How does a small protein grip a mostly helical surface where hydrophobic side chains lie among charged and polar ones? It has to cover the greasy patches without stranding a charge or a hydrogen-bonding group away from water. That is the problem posed by this site on a STAS domain-containing protein from Nitrospirota, and the candidate is a 93-residue minibinder.

Target sequence: MSKCITFKDELTIDDLLNNARSLWGELMRYDELTVDISAVKKVDVAAIQMLIATKKECEASGKNLIIRSSGKINEMMSFIGLKL

Starting binder: MEVVEIPKDEIEDGQKIEVERDNGDIILIEIEIKEITETSLRLIINLFDVTKGKPSIIELIYKDGKLTVKDLEKSPIPVVVFYKDGILTIIVF

Folding the sequences together gives this model.
């Protein structure tokens, strides 16, 4: 079964530890995880790292990760030089 | 997941930290200082999965309030590194 986790407004270093704990908890419970950041208006390098780490863990454990993004967030990730 | 927090004034060149992931894998973290000034920090963070024999080398650069993390996407170890409010944080998933 799957779970959808939605972030809104800001996904940044300021709340990263709590968000990482939440994502990790859901990863342990579900075989498919959708992380929806399409409504996020601000991301930083730390948040993108969290998403990359989640993706790698899903790949290693055979879990399916779906990231729903936006054009704005994709541009910011490109500018920072990190890819999902 | 494991969280390591080190205040800037406690970071030492060649510092080693061992963490155990929830799956039992042992990760050795070694920090190399490339530059520390009043306003900047440049570190090489070496992570080695002792259990699986997989290395990871990540460079963290903090300058003028801006964080850059290089080679993170190449790491086989799922990790987050950042520096905020004088504290280096390493999260190992």
């Amino acid at each position: 079964m799957s779970k959808c986790i939605t972030f809104k407004d800001e996904l940044t270093i300021d709340d990263l530890l709590n968000n990482a704990r939440s994502l990790w908890g859901e990863l342990m419970r579900y075989d498919e995880l959708t992380v929806d950041i399409s409504a996020v208006k601000k991301v930083d390098v730390a948040a993108i790292q969290m998403l990359i780490a989640t993706k790698k863990e899903c790949e290693a454990s055979g879990k399916n990760l779906i990231i729903r993004s936006s054009g704005k967030i994709n541009e910011m990730m490109s500018f920072i030089g990190l890819k999902l | 997941m494991e969280v390591v927090e080190i205040p800037k004034d406690e970071i030492e060149d060649g510092q080693k930290i061992e963490v155990e992931r929830d799956n039992g894998d042992i990760i050795l973290i070694e920090i190399e200082i490339k530059e520390i000034t009043e306003t900047s920090l440049r570190l090489i963070i070496n992570l080695f999965d002792v259990t699986k024999g997989k290395p990871s080398i990540i460079e963290l650069i903090y300058k003028d309030g801006k964080l850059t993390v290089k080679d993170l996407e190449k790491s086989p170890i799922p990790v987050v590194v950042f520096y905020k409010d004088g504290i280096l944080t390493i999260i190992v998933f």

All structures and binding outcomes here are computed predictions, and none has been checked by experiment.

At the start, binder V80 and F82 lie along a strand facing target I13, L16, A46, Q49 and M50. Binder M1, D22 and F93 gather around target W24, a binder loop offers its backbone to target K56, and binder R21 and K84 form salt bridges with target E57 and D14, respectively.

Each step makes substitutions in the baseline, the best binder so far. They are carried forward only if predicted binding improves.

Problem: Is the K66V variant predicted to be better, worse or tied?

Solution: Better, and V66 joins the baseline. Neither lysine nor valine at this strand position makes steady contact with the target, so the contacts do not explain the gain. Valine's preference for strands may help the binder's own fold.

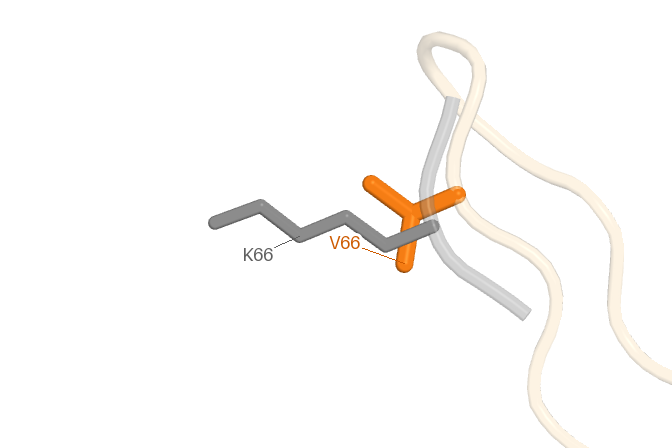
K66V, with the old side chain gray and the new one orange; target residues, blue in close-ups, are too distant to appear here. Only one of the repeated predictions is pictured each time, with dashes for its possible hydrogen bonds; the text goes by what most predictions agree on, which may be fewer bonds.

Problem: Would L67I with F93D be expected to mature affinity?

Solution: No, predicted affinity stays about flat. Binder strand position 67 still only grazes the target. At the binder's end, aspartate keeps contact with target W24 but leaves A53 and approaches the like-charged E57. A new contact between binder I91 and target W24 may compensate.

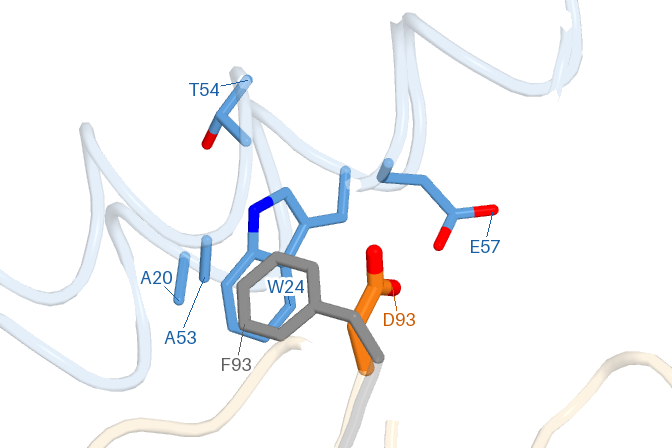
F93D beside target W24, A53 and E57.

Problem: Is predicted binding preserved with L67A and K84S?

Solution: No, it is reduced. Alanine gives up a light touch on target I13 and V45, while serine loses the packing on target I13 and the salt bridge to D14. Both strand residues seem too short to reach, though their separate costs are unknown.

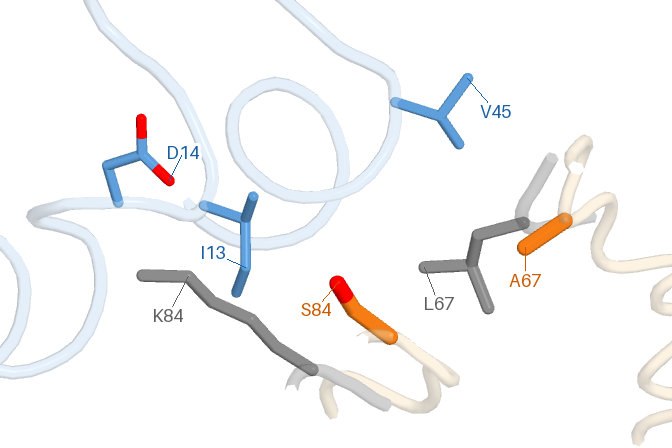
K84S and L67A with target I13, D14 and V45.

Problem: Better, worse or tie: what is the prediction for R21E with K84Y?

Solution: Worse. Tyrosine still rests against target I13 and replaces the salt bridge to D14 with a hydrogen bond. Reversing the charge at binder strand position 21 also breaks the bridge to target E57, so poorer charge pairing is a plausible cause.

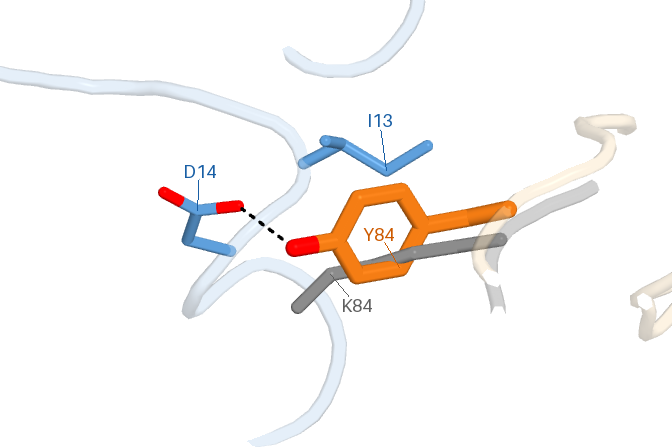
K84Y with target I13 and D14.

Problem: Would F82Y with F93E count as affinity-maturing in the model?

Solution: No, predicted affinity erodes sharply, and no reliable bound arrangement emerges. In the baseline, binder F82 covers target I13 and L16, and binder F93 covers target W24 and A53. Both substitutions add polarity at hydrophobic contacts, but this step cannot apportion the blame.

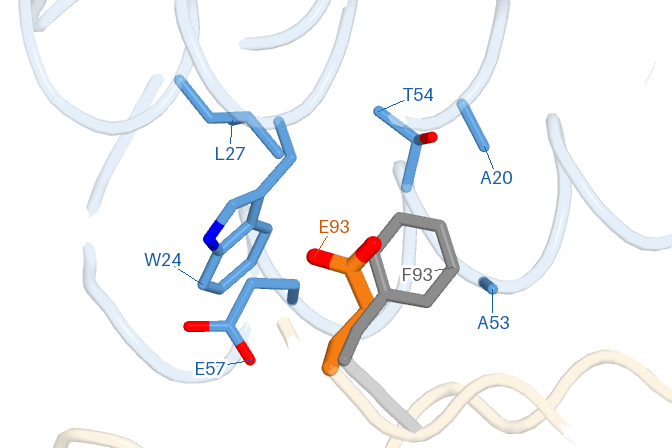
F93E laid onto the earlier design's pose, with target W24, A53 and E57.

Problem: Does modelled binding survive V80S with F93W?

Solution: No, it is greatly reduced, and the binder's placement becomes uncertain. Serine puts a small polar group where valine meets target Q49 and M50, and tryptophan enlarges the ring beside target W24 and A53. Lost packing, crowding or both could be responsible.

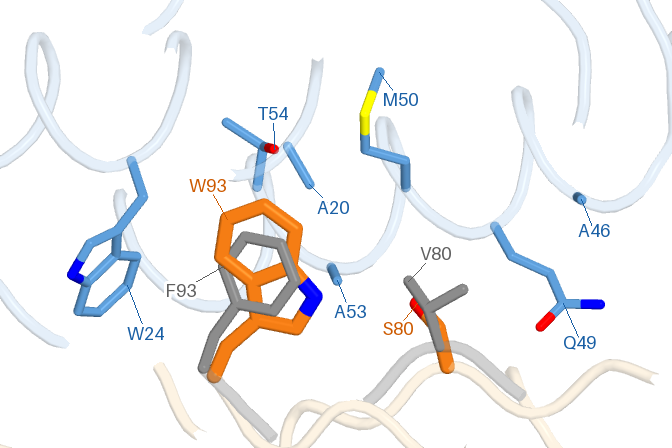
F93W and V80S with target W24, Q49, M50 and A53.

Problem: Which predicted tag fits P78M: better, worse or tie?

Solution: Worse, by a wide margin, with no dependable structure of the complex. The binder's loop proline sits against target A53. Its compact ring also restricts the backbone, so a long, flexible methionine may spoil both the fit and the loop's shape.

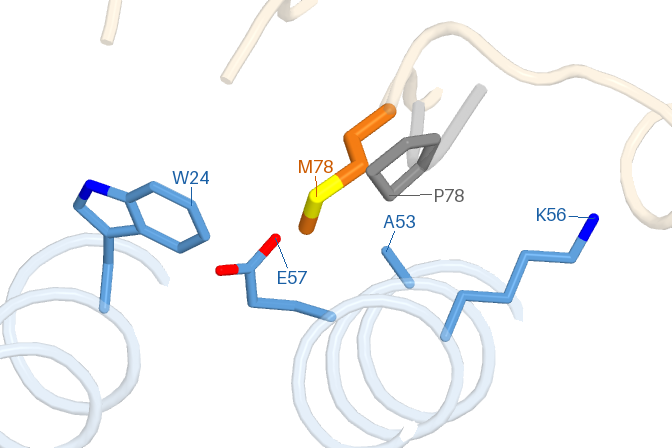
P78M with target W24, A53, K56 and E57.

Problem: Are R21L and V69L together predicted to mature affinity?

Solution: No, they erode it severely in the model, which cannot settle on a docking. Leucine at binder position 21 cannot form a salt bridge with target E57. At strand position 69 it adds bulk where valine meets target Q49, which may compound the damage.

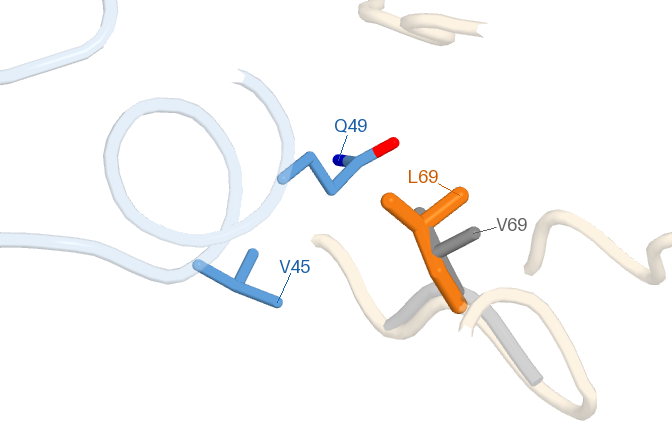
V69L laid onto the earlier design's pose, with target V45 and Q49.

Problem: Is binding expected to be preserved in the R21Q variant?

Solution: No, predicted binding drops. Glutamine is polar but neutral and shorter than arginine, and it makes no lasting target contact. This lone substitution suggests that the salt bridge to target E57 matters and that polarity is no replacement for it.

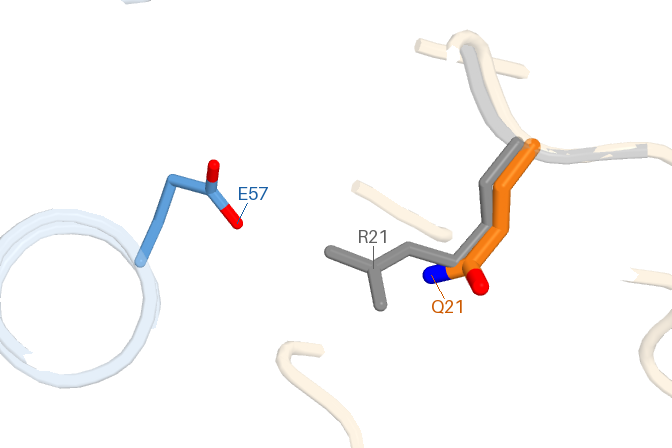
R21Q with target E57.

Problem: Does V80Q come out better, worse or tied in the prediction?

Solution: Worse. Glutamine trades valine's packing on target Q49 and M50 for contact with L16 and a hydrogen bond to the A46 backbone. Meanwhile, binder L72 and V81 lose their backbone hydrogen bonds to target K56 and Q49, and binder P78 leaves target A53. The longer side chain appears to gain one bond by unseating its neighbours.

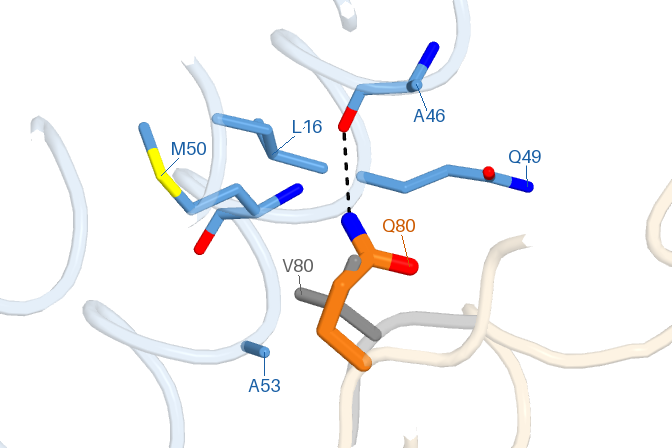
V80Q with target L16, A46, Q49 and M50.

Problem: Would P78Y with F93L be an affinity-maturing change?

Solution: No, it erodes predicted affinity. Tyrosine reaches target K56, E57 and A60, and leucine lies against target W24 and E57, but neither retains the contact with A53. Binder E73 also loses its backbone hydrogen bond to target K56. The new contacts apparently do not repay these losses.

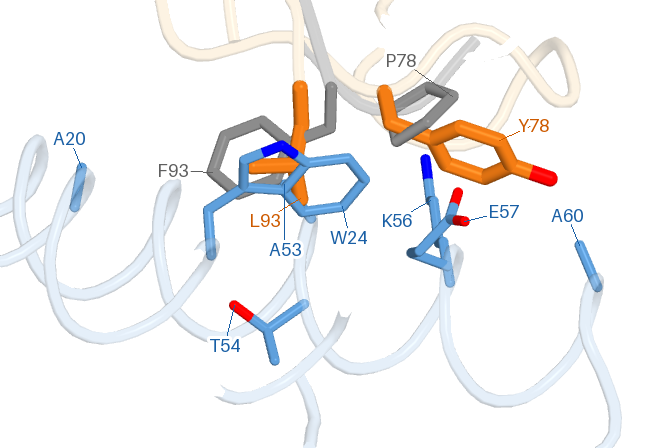
F93L and P78Y with target W24, A53, K56, E57 and A60.

Problem: Does the variant with R21V and E73D preserve binding?

Solution: No, computed binding is reduced. The binder's loop keeps its hydrogen bond from position 73 to target K56, as befits a bond made by the backbone. Valine forfeits the salt bridge to target E57, the likelier cause given the result for R21Q.

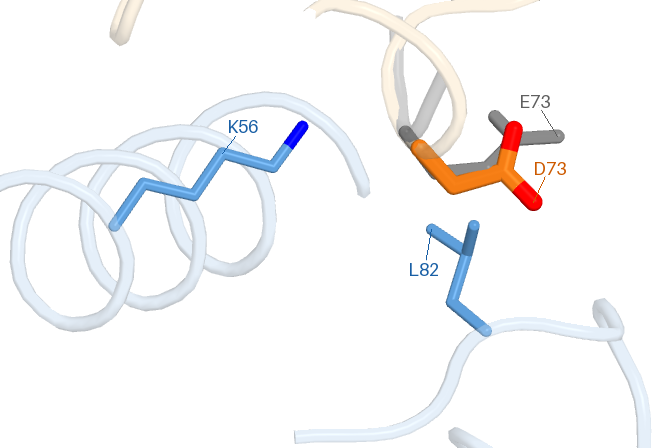
E73D with target K56 and L82.

Problem: How should E73W with V80W be tagged: better, worse or tie?

Solution: Far worse in the prediction, with no trustworthy bound structure. One tryptophan enters the loop that holds target K56, and the other replaces the small valine against target Q49 and M50. Crowding at binder position 80 is plausible, although the pair does not isolate it.

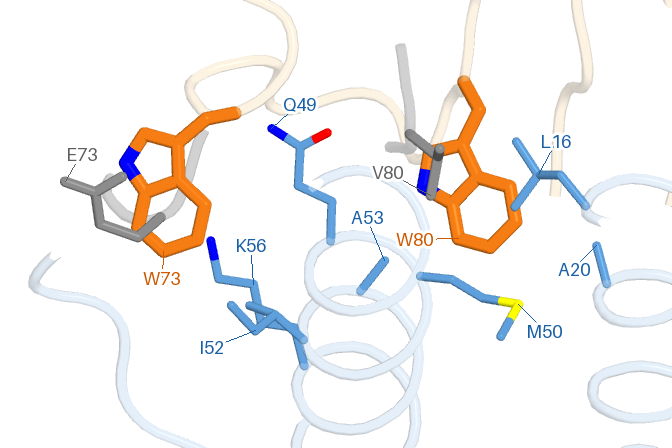
V80W and E73W with target Q49, M50, I52 and K56.

Problem: Would Q15M with Y83I be expected to mature affinity?

Solution: Yes, predicted affinity rises greatly, and both join the baseline. Binder position 15 stays clear of the target, and position 83 only brushes target I13, before and after. Elsewhere, binder F93 gains contact with target T54, while binder E73 loses its backbone bond to target K56 and binder K84 its salt bridge to target D14. These shifts hardly explain the gain. The two strand substitutions may act through the binder's fold.

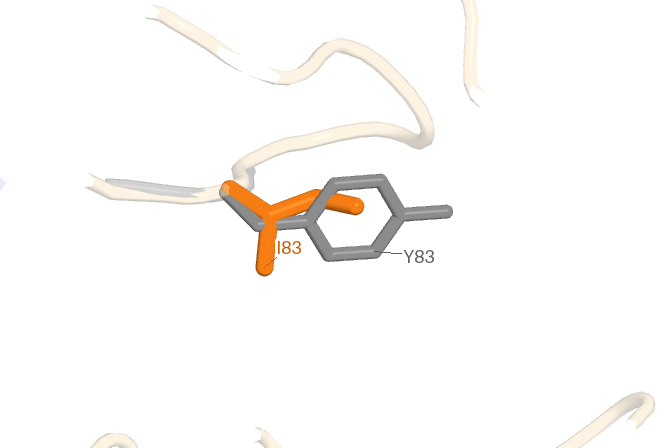
Y83I, with no target residue near enough to be drawn.

Problem: Is predicted binding preserved with L67I and F93L?

Solution: Yes, essentially preserved, and the baseline stays as it is. Isoleucine touches target V45 more lightly. Leucine keeps target W24 and adds E57 but gives up A20, L27, A53 and T54. Target W24 loses binder D22 and gains binder V80 and I91, so repacking around its ring may offset the losses.

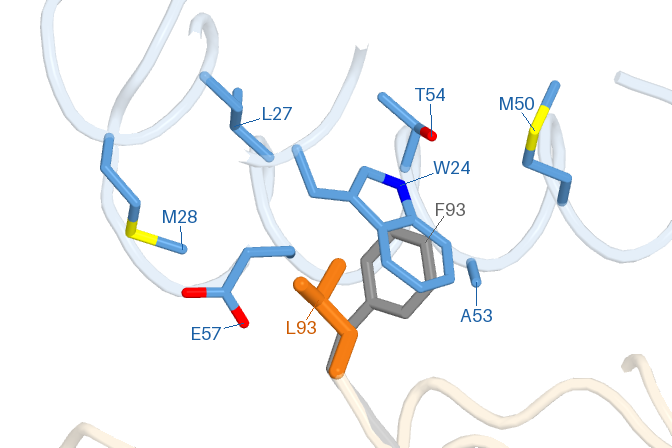
F93L with target W24, L27, A53, T54 and E57.

Problem: Is L72F with F82Y predicted to be better, worse or tied?

Solution: Better, and both are carried forward. Where the loop leucine packs against target Q49, phenylalanine spreads across target V45, I48, Q49, I52 and L82 and keeps the backbone bond to K56. Binder E73 regains its own bond to that lysine. Tyrosine retains the contacts with target I13, L16 and A46. Wider hydrophobic coverage by binder F72 is the likelier source of the gain, but neither substitution is tested alone.

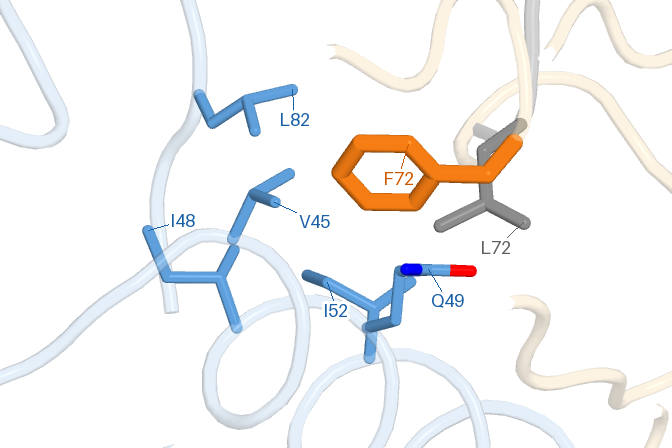
L72F with target V45, I48, Q49, I52 and L82.

Problem: Do L67G and K84E together mature affinity in the model?

Solution: No, modelled affinity falls. Glycine loses the contact with target V45 and may loosen the strand. Glutamate still touches target I13 but brings a negative charge close to D14, and binder Y82 slips off target A46. Lost packing and repulsion could both contribute.

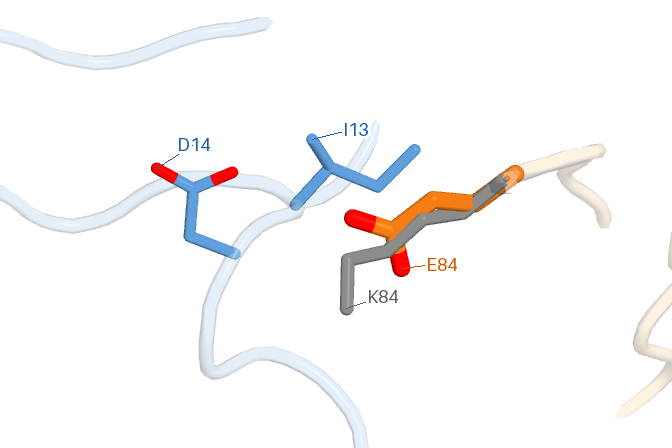
K84E with target I13 and D14.

Problem: Does predicted binding hold up with E5S and E73Q?

Solution: Yes, it is essentially unchanged, so the baseline stands. Serine drops a faint contact between the binder's first strand and target L17. Glutamine keeps the contacts with target K56 and L82, adding packing on I52 and a hydrogen bond to the K83 backbone. Extra contacts need not bring a net gain.

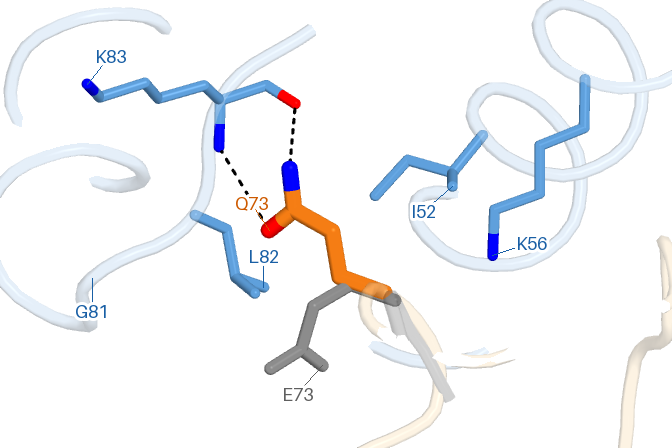
E73Q with target I52, K56, L82 and K83.

Problem: Better, worse or tie: where does L67Y with V80K land?

Solution: Much worse in the prediction, and the binder can no longer be placed reliably. Tyrosine adds bulk beside target V45, while lysine brings a long, charged side chain to the contact with target Q49 and M50. Burying that charge would be costly, though either substitution may contribute.

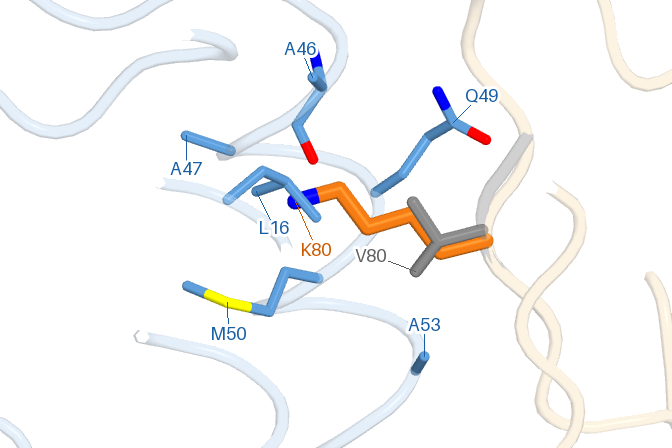
V80K laid onto the earlier design's pose, with target L16, A46, Q49 and M50.

The best design carries Q15M, K66V, L72F, F82Y and Y83I. It is predicted to bind far better than the starting design, and its interface is modelled with confidence.

Final binder: MEVVEIPKDEIEDGMKIEVERDNGDIILIEIEIKEITETSLRLIINLFDVTKGKPSIIELIYKDGVLTVKDFEKSPIPVVVYIKDGILTIIVF

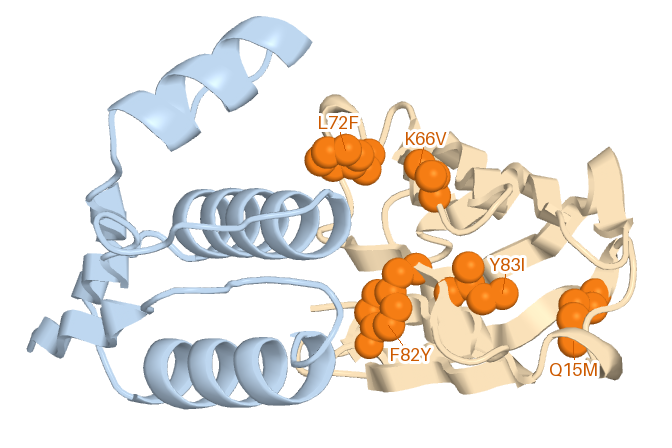
The whole final complex, with the target pale blue, the binder pale orange and the side chains that differ from the start as orange spheres.

Against this target, the predictions favor compact side chains at the centre of the interface: binder V80 against target Q49 and M50, and binder P78 against target A53. Around them they favor aromatic rings, with binder F72 over the patch around target I48 and I52, and binder Y82 or F82 over target I13, L16 and A46. Binder R21 supplies a positive charge for target E57, and every variant lacking it fares worse. Backbone hydrogen bonds to target Q49 and K56, together with binder L67 and V69 on target V45, complete the grip.

Binder F93 covers target W24 but seems more negotiable, since leucine and aspartate each tie when paired with L67I. The predictions also favor binder V66 and the M15 and I83 pair, despite little or no target contact. They disfavor polar, charged or bulky replacements at binder position 80, larger residues at 78, and shrinking position 67 while removing the positive charge at 84.